Mutational analysis of a minibinder designed against adenylate kinase

The target was adenylate kinase from Bacillota, and the sequence used may represent a single domain of it.

Target sequence: MIILIAGASHTGKTVLAQKLLEKYKYPYLSIDHLKMGLIRSGNTELTPISDETELTTYLWPIVRKMIKTAIENKQNLIVEGCYIPFDWEK

Starting minibinder sequence: SLFGYSEDDIYVIGSFIDEDGDTVDIYLIMDDKNLAVLMIWTDENGEIDFIYVPFYSKKEAKDFIEDVVKPYLEEYGAEFKSVFDLLNQ

Predicted structure:
Amino acid sequence: MIILIAGASHTGKTVLAQKLLEKYKYPYLSIDHLKMGLIRSGNTELTPISDETELTTYLWPIVRKMIKTAIENKQNLIVEGCYIPFDWEK
Amino acid sequence: SLFGYSEDDIYVIGSFIDEDGDTVDIYLIMDDKNLAVLMIWTDENGEIDFIYVPFYSKKEAKDFIEDVVKPYLEEYGAEFKSVFDLLNQ
């Protein structure tokens, strides 16, 4: 099962997301940790304070393929972060 | 349409206003290709957070709704609009 948790601003969503993490104990992918890893390893000229649209354009294709790999391998995964586009299905 | 889905493929499971004044809307999405639960938090400024859970089977969807969605709605005293007839084979 894949659980997508988008955004960071709503306390009620964060509380439910915490309960889901504790209930399912799935592997967890932080998009923020991926962002910082790619920036700090020199894979992009983007910075942590770059425009959100530019960050999403760079990060989402990578995250989408990681999700696809989990689906193809029948793996469970929780993905959390701000850079999930509203029209992410296509 | 919601996230690009047709209105015919979207079923309301529940809706309420939480303690922070956010509108929480919970949907079943079911079409020929998709089976998912979508939960949306919308604040007074129209800013949105969401949780999206796709399923491989109607059984997985039913189990998630029973174990997570229904208790969450009950915690807030919100009506649970049963979708189990759609998920039974």
């Amino acid at each position: 099962m894949i659980i997508l948790i988008a955004g960071a601003s709503h306390t009620g969503k964060t509380v439910l997301a915490q309960k889901l993490l504790e209930k399912y104990k799935y592997p967890y992918l932080s998009i923020d940790h991926l962002k910082m890893g790619l920036i700090r390893s020199g894979n992009t000229e983007l910075t942590p304070i770059s425009d959100e649209t530019e960050l999403t354009t760079y990060l989402w294709p990578i995250v989408r393929k990681m999700i696809k790999t989990a689906i193809e391998n029948k793996q469970n995964l929780i993905v959390e972060g701000c850079y999930i586009p509203f029209d992410w299905e296509k | 349409s919601l996230f690009g889905y047709s209105e015919d493929d979207i079923y309301v499971i529940g809706s309420f206003i939480d303690e922070d004044g956010d509108t929480v809307d919970i949907y079943l999405i079911m079409d020929d290709k998709n089976l998912a639960v979508l939960m949306i938090w919308t604040d007074e400024n129209g800013e949105i957070d969401f949780i999206y859970v796709p399923f491989y089977s109607k059984k997985e969807a039913k189990d998630f709704i029973e174990d997570v969605v229904k208790p969450y709605l009950e915690e807030y005293g919100a009506e649970f609009k049963s979708v189990f007839d759609l998920l039974n084979q």

Binding was never measured, and all structures and effects described here came from computational prediction.

The first round combined F3M/Y52L. Binder Phe3, in a loop, lay against target Phe86 and Trp88, while Tyr52, in the binder's fourth strand, touched target Leu4 and Trp88 and hydrogen-bonded to Glu89. The calculation favored the pair, which was carried forward. Met3 retained Phe86, and Leu52 kept its packing and a backbone hydrogen bond to Leu4. The tyrosine's bond to Glu89 thus seemed dispensable, although neither mutation could be credited alone.

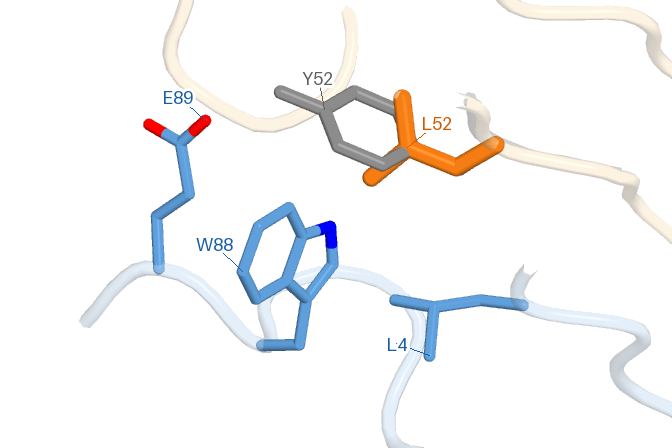
Y52L beside target Leu4, Trp88 and Glu89, with the old side chain in gray, the new one in orange and target residues in blue. These views use one predicted model apiece and draw its polar contacts as dashes; the description keeps to bonds found in a majority of the models.

Round 2 introduced F55G/Y56F where the fourth strand ends. Binder Phe55 had touched target Met1, and Tyr56 target Ile71. Predicted binding was about the same, and the pair was not kept. Gly55 made no stable contact, but Phe56 now reached Met1, perhaps replacing the missing ring.

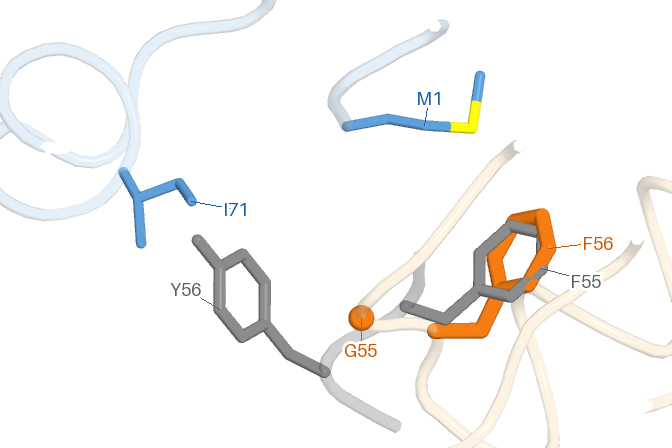
F55G/Y56F with target Met1 and Ile71.

In round 3, D22N/F55Y altered the binder's contact with Met1 again, along with second-strand Asp22, which touched target Thr11 and hydrogen-bonded to the Gly12 backbone. The combination was predicted to diminish binding and was dropped. Tyr55 still met Met1, whereas Asn22 lost the hydrogen bond. A carboxylate may suit this backbone better than an amide, but the bond had also vanished harmlessly in round 2.

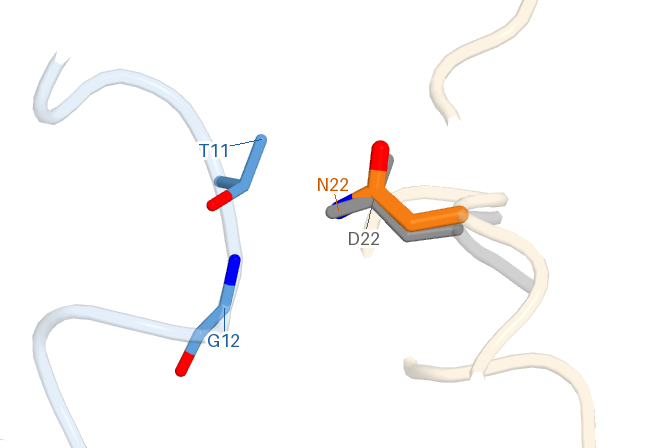
D22N with target Thr11 and Gly12.

Round 4 tested I51L alone. Binder Ile51 projected from the fourth strand between target Ile5 and the helix bearing Lys13, Leu16, Ala17 and Leu20. The calculation disfavored this mutation, and isoleucine stayed. Leu51 touched only Ile3 and Ile5, having lost the helix. Since the two residues are isomers, shape probably mattered: isoleucine branches nearer the backbone and also tends to suit strands.

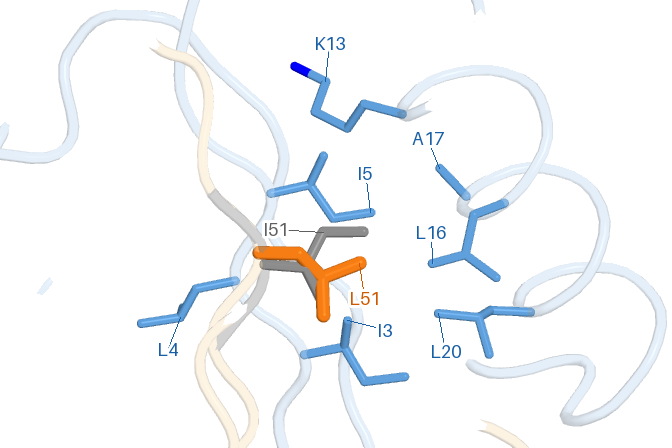
I51L among target Ile3, Ile5, Lys13, Leu16, Ala17 and Leu20.

D20N/F50W followed in round 5. Binder Asp20, in a loop, only grazed target Thr11 and Gly12; Phe50 shared a backbone hydrogen bond with target Ala6 and packed against Ala6, Ile84 and Phe86. Predicted binding was stronger, and both mutations entered the best design so far. The contact partners were unchanged. The larger indole may have filled this hydrophobic patch more fully, though removing the charge at position 20 could also have contributed.

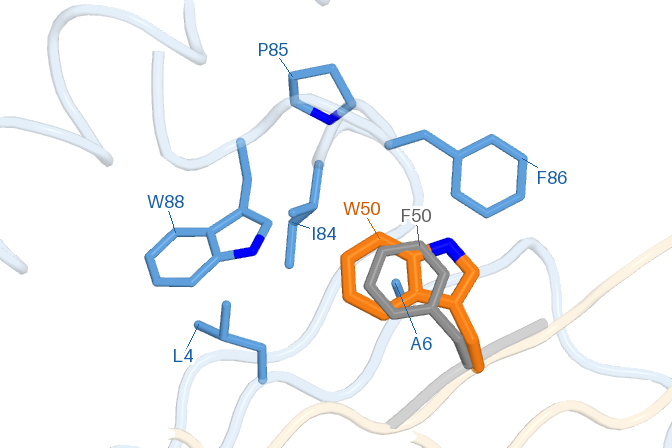
F50W with target Leu4, Ala6, Ile84, Phe86 and Trp88.

Round 6 paired W41Y/V68I. Trp41, in the binder's third strand, covered target Thr11, Gly12, Lys13 and Leu16, and Val68, in its helix, met target Leu20, Lys23 and Tyr24. These mutations were expected to hurt and were discarded. Ile68 kept the same partners, but Tyr41 fell short of Leu16, and binder Ile51 lost Ala17 and Leu20. Looser packing against the target helix was a possible cause.

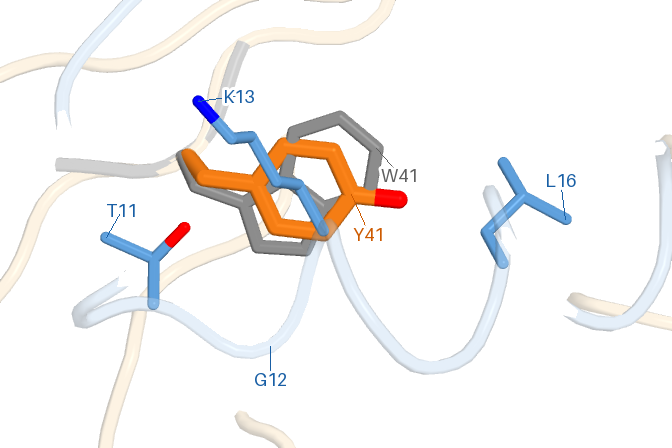
W41Y with target Thr11, Gly12, Lys13 and Leu16.

In round 7, M3I/M39W replaced binder Met3, on target Phe86, and third-strand Met39, on target Leu16. The pair was predicted to be harmful and was set aside. Both new residues kept these partners, while binder Asp22 and Trp41 lost Thr11 and Trp41 gained target His10. A similar shift had been tolerated in round 2, so the contacts offered no clear explanation.

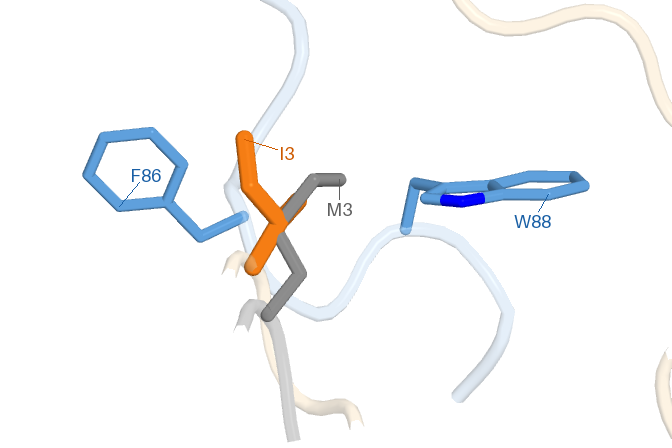
M3I with target Phe86 and Trp88.

Round 8 made the single mutation V68F at the binder's contact with target Leu20, Lys23 and Tyr24. Predicted binding weakened, so valine was retained. Phe68 additionally reached Leu16 and Lys19, but binder Ile51 lost Ala17. The bulky ring may have held the target helix away from the strand, so that wider contact gave a poorer fit.

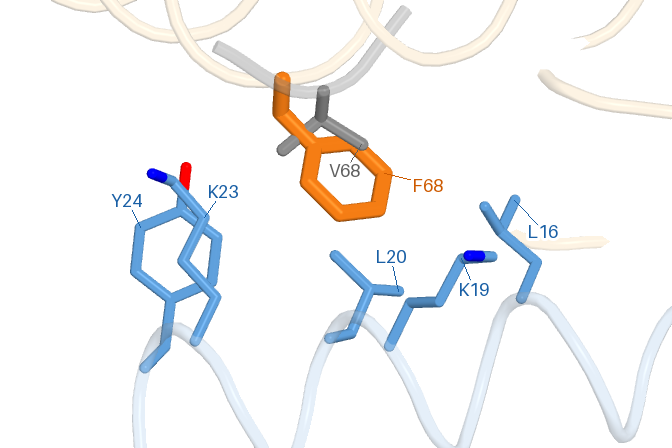
V68F with target Leu16, Lys19, Leu20, Lys23 and Tyr24.

N34I, in round 9, changed a third-strand binder residue that scarcely reached target Glu89. It was predicted to be harmless but no improvement, and was not adopted. Ile34 did pack against Glu89, but a hydrocarbon presumably gains little from a charged, peripheral partner.

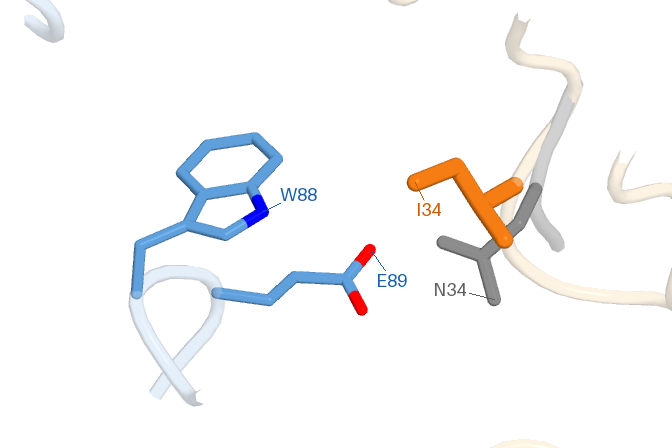
N34I near target Trp88 and Glu89.

Round 10 tried I51M/F55M. Binder Ile51 then touched target Ile5, Lys13, Ala17 and Leu20, and Phe55 touched Met1. The calculation strongly disfavored the pair, and it was rejected. Met51 reached Ile3, Ile5, Leu16 and Leu20 but lost Lys13 and Ala17, while Met55 had no lasting contact. Binder Pro54 and Phe64 also lost Ile2 and Leu20, respectively. Given rounds 2 and 4, position 51 was the likelier cause.

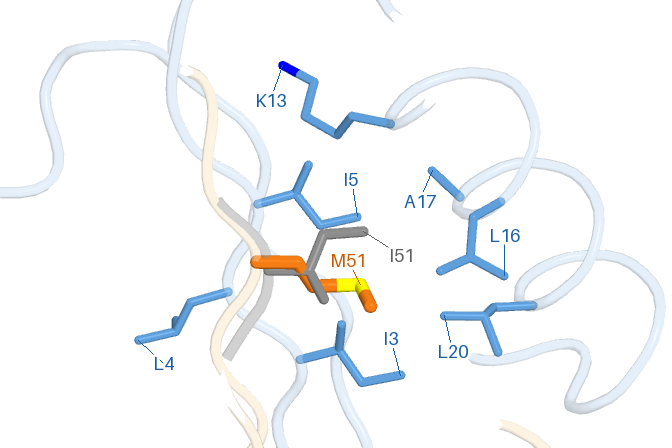
I51M among target Ile3, Ile5, Lys13, Leu16, Ala17 and Leu20.

In round 11, D22S/L52G shortened binder Asp22, which met target Thr11 and Gly12, and Leu52, which lay on Leu4 and Trp88. This was predicted to diminish binding and was not kept. Ser22 no longer held the target, and Gly52 preserved only the backbone bond. Binder Trp50 picked up Leu4 and Trp88, apparently without compensating. Lost packing and glycine's flexibility were plausible costs, inseparable here from the loss of Asp22.

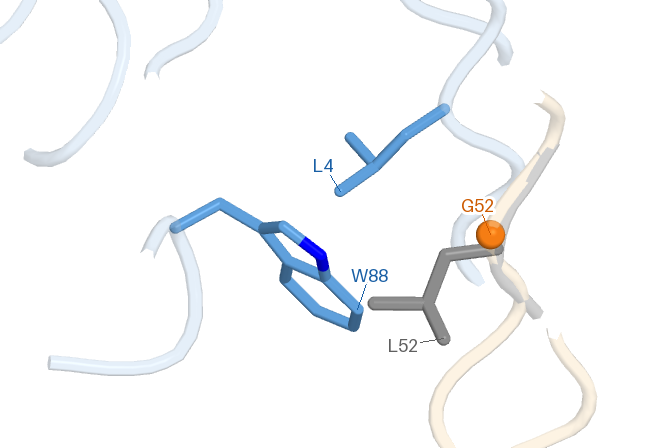
L52G with target Leu4 and Trp88.

Round 12 examined P54L, at a fourth-strand binder position touching target Ile2 and Trp88. The mutation was predicted to boost binding and was carried forward. Leu54 kept both partners and added a backbone hydrogen bond to Ile2, while binder Leu2 and Ile40 gained Phe86 and Met3 gained Trp88. Proline lacks a backbone amide hydrogen, so replacing it probably let the pairing between binder and target strands extend.

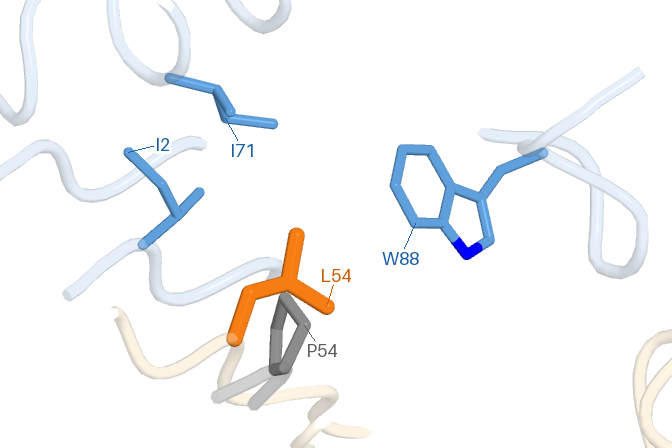
P54L with target Ile2, Ile71 and Trp88.

L52F/Y72F, in round 13, concerned binder Leu52, on target Leu4 and Trp88, and helical Tyr72, on target Leu16. The calculation showed no real preference, and the best design so far stood. Both phenylalanines kept these contacts, suggesting that position 52 accepted either hydrophobic shape and that the Tyr72 hydroxyl added little.

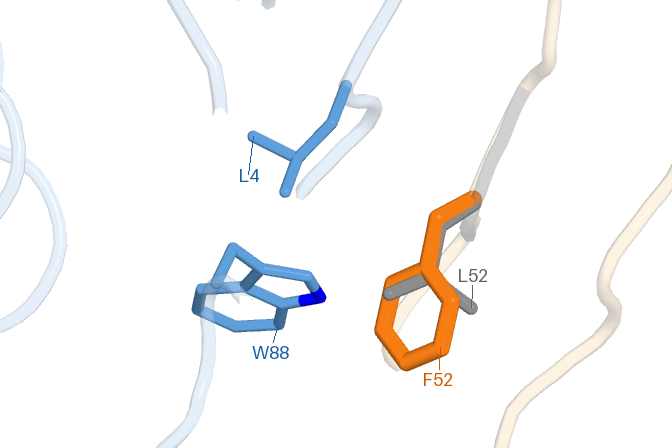
L52F with target Leu4 and Trp88.

Round 14 introduced F64K into the binder helix, where Phe64 packed against target Met1, Leu20 and Tyr24. Predicted binding was far weaker, and the mutation was rejected. The complex could no longer be modelled with confidence, leaving the lysine's contacts unknown. Most likely, a charged side chain could not replace an aromatic ring in this hydrophobic cluster.

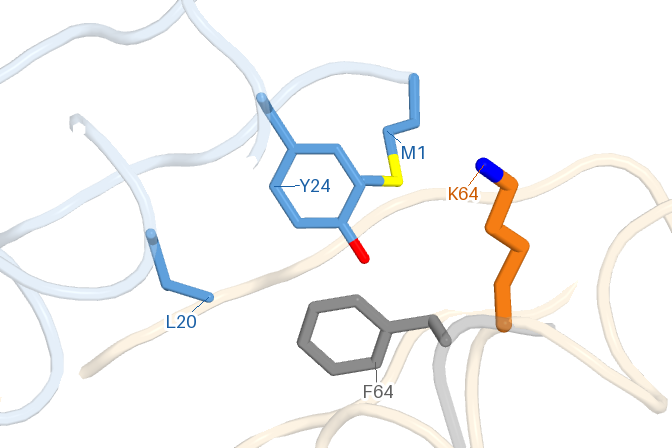
F64K, with the variant superimposed on the earlier design's pose, beside target Met1, Leu20 and Tyr24.

In round 15, M3Q/D18E changed binder Met3, on target Phe86 and Trp88, and first-strand Asp18, which just brushed Gly12. The pair was expected neither to help nor to hurt and was left out. Glu18 remained marginal. Gln3 gave up Trp88 but kept Phe86 and hydrogen-bonded to its backbone, possibly an even exchange.

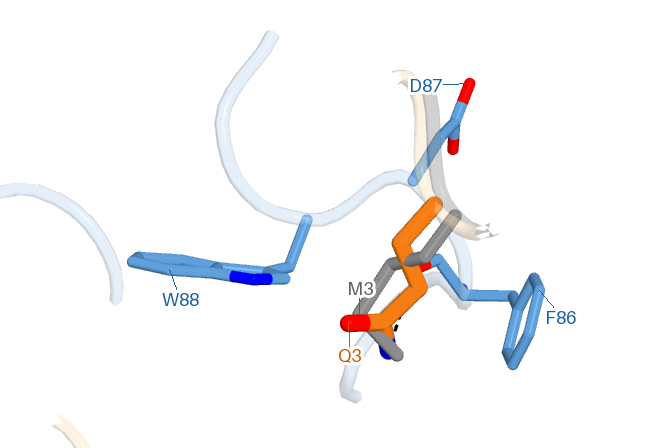
M3Q with target Phe86, Asp87 and Trp88.

Round 16 tested E47Q at a fourth-strand binder residue in only glancing contact with target Ser9. Predicted binding hardly changed, and glutamate stayed. Gln47 was equally remote, so the charge here seemed unimportant.

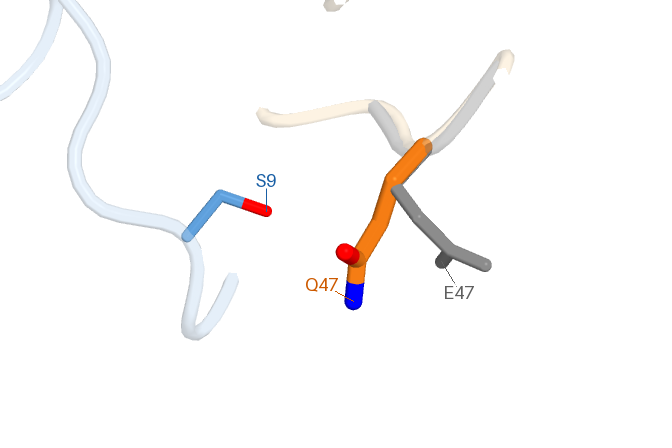
E47Q near target Ser9.

Round 17 combined F55V/D67E. Binder Phe55 touched target Met1, and helical Asp67 formed a salt bridge with target Lys23. The calculation treated the pair as neutral, and it was not retained. Val55 and Glu67 preserved both interactions, suggesting that a smaller hydrophobic residue sufficed at one site and either acid at the other.

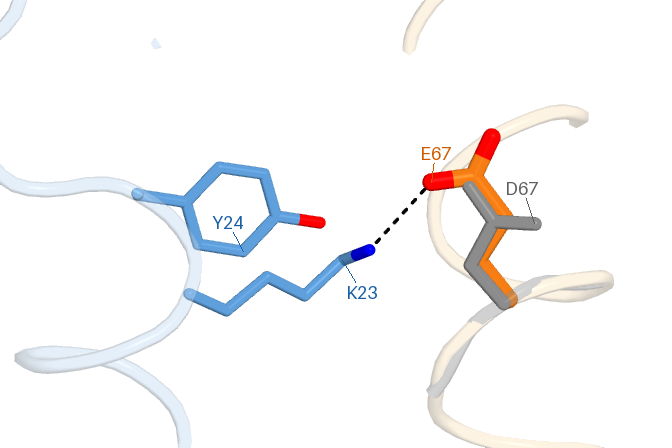
D67E with target Lys23 and Tyr24.

S6D/L54H came in round 18. Binder Ser6, in a loop, had no persistent target contact, whereas Leu54 paired with target Ile2 and touched Trp88. Predicted binding remained similar, and neither mutation was kept. Asp6 stayed clear of the target, and His54 traded Trp88 for Ile71 while keeping the backbone bond to Ile2. This supported the inference that position 54 mattered chiefly through its backbone.

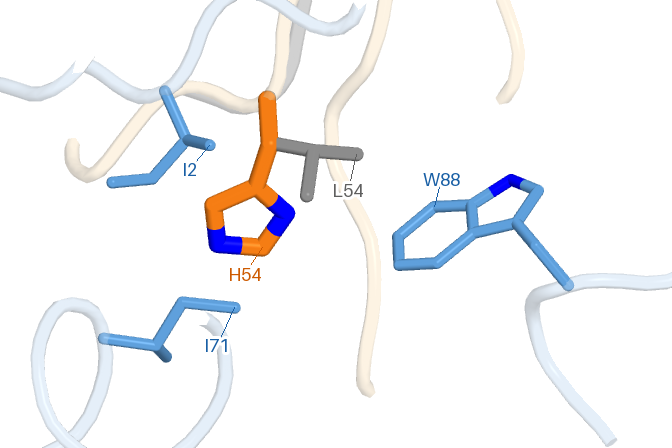
L54H with target Ile2, Ile71 and Trp88.

In round 19, W41Y/I48W replaced binder Trp41, spanning target Thr11, Gly12, Lys13 and Leu16, and fourth-strand Ile48, on Phe86. The pair was predicted to be harmless without helping and was not adopted. Trp48 kept Phe86, and Tyr41 again lost Leu16, which binder Ile51 picked up while losing Leu20. Either Trp48 offset a cost of tyrosine, or the penalty in round 6 owed more to V68I.

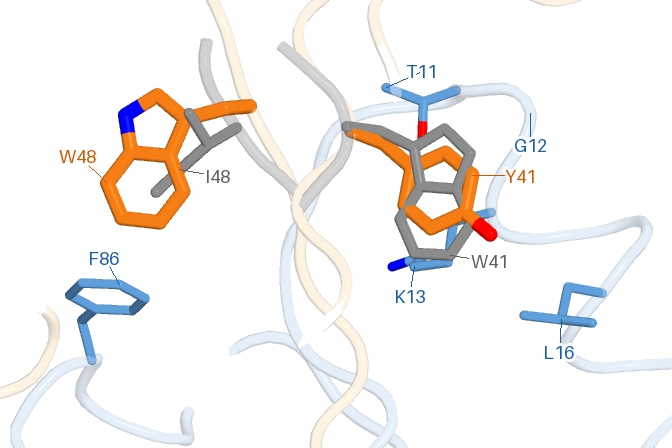
W41Y/I48W with target Thr11, Gly12, Lys13, Leu16 and Phe86.

The best design overall emerged from round 12 and carried F3M/D20N/F50W/Y52L/P54L. Its predicted binding was far stronger than that of the starting design, and its interface was modelled with confidence.

Final sequence: SLMGYSEDDIYVIGSFIDENGDTVDIYLIMDDKNLAVLMIWTDENGEIDWILVLFYSKKEAKDFIEDVVKPYLEEYGAEFKSVFDLLNQ

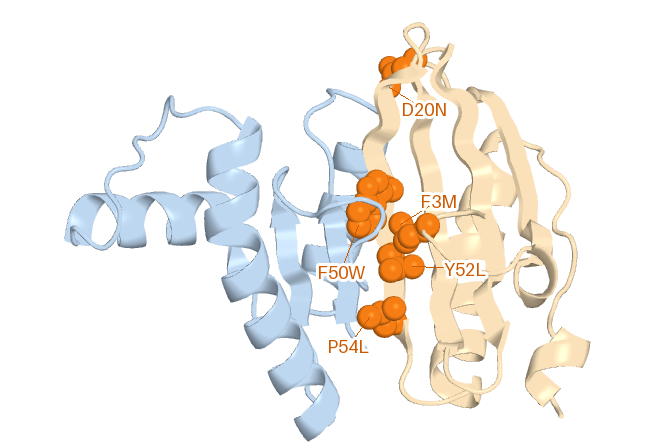
The final complex, with the target in pale blue, the binder in pale orange and side chains differing from the start as orange spheres.

Taken together, the predictions favored a binder strand whose positions 50, 52 and 54 paired with the backbones of target Ala6, Leu4 and Ile2, with no proline at 54. On one face, they favored tryptophan at 50 and leucine or phenylalanine at 52, against the target patch of Leu4, Ile84, Phe86 and Trp88. On the other, they preferred Ile51 between the target's strand and helix, supported by aromatic Phe64 and compact Val68 around target Leu20 and Tyr24. Binder acids at 49, 67 and 75 met target Lys13, Lys23 and Lys19, although only 67 was varied, and designs keeping Asp22 near target Gly12 fared better than those replacing it. Binder positions 34, 47 and 55 appeared more permissive. The calculations argued against leucine at 51, lysine at 64 and phenylalanine at 68, and, from paired mutations only, against methionine at 51 and glycine at 52.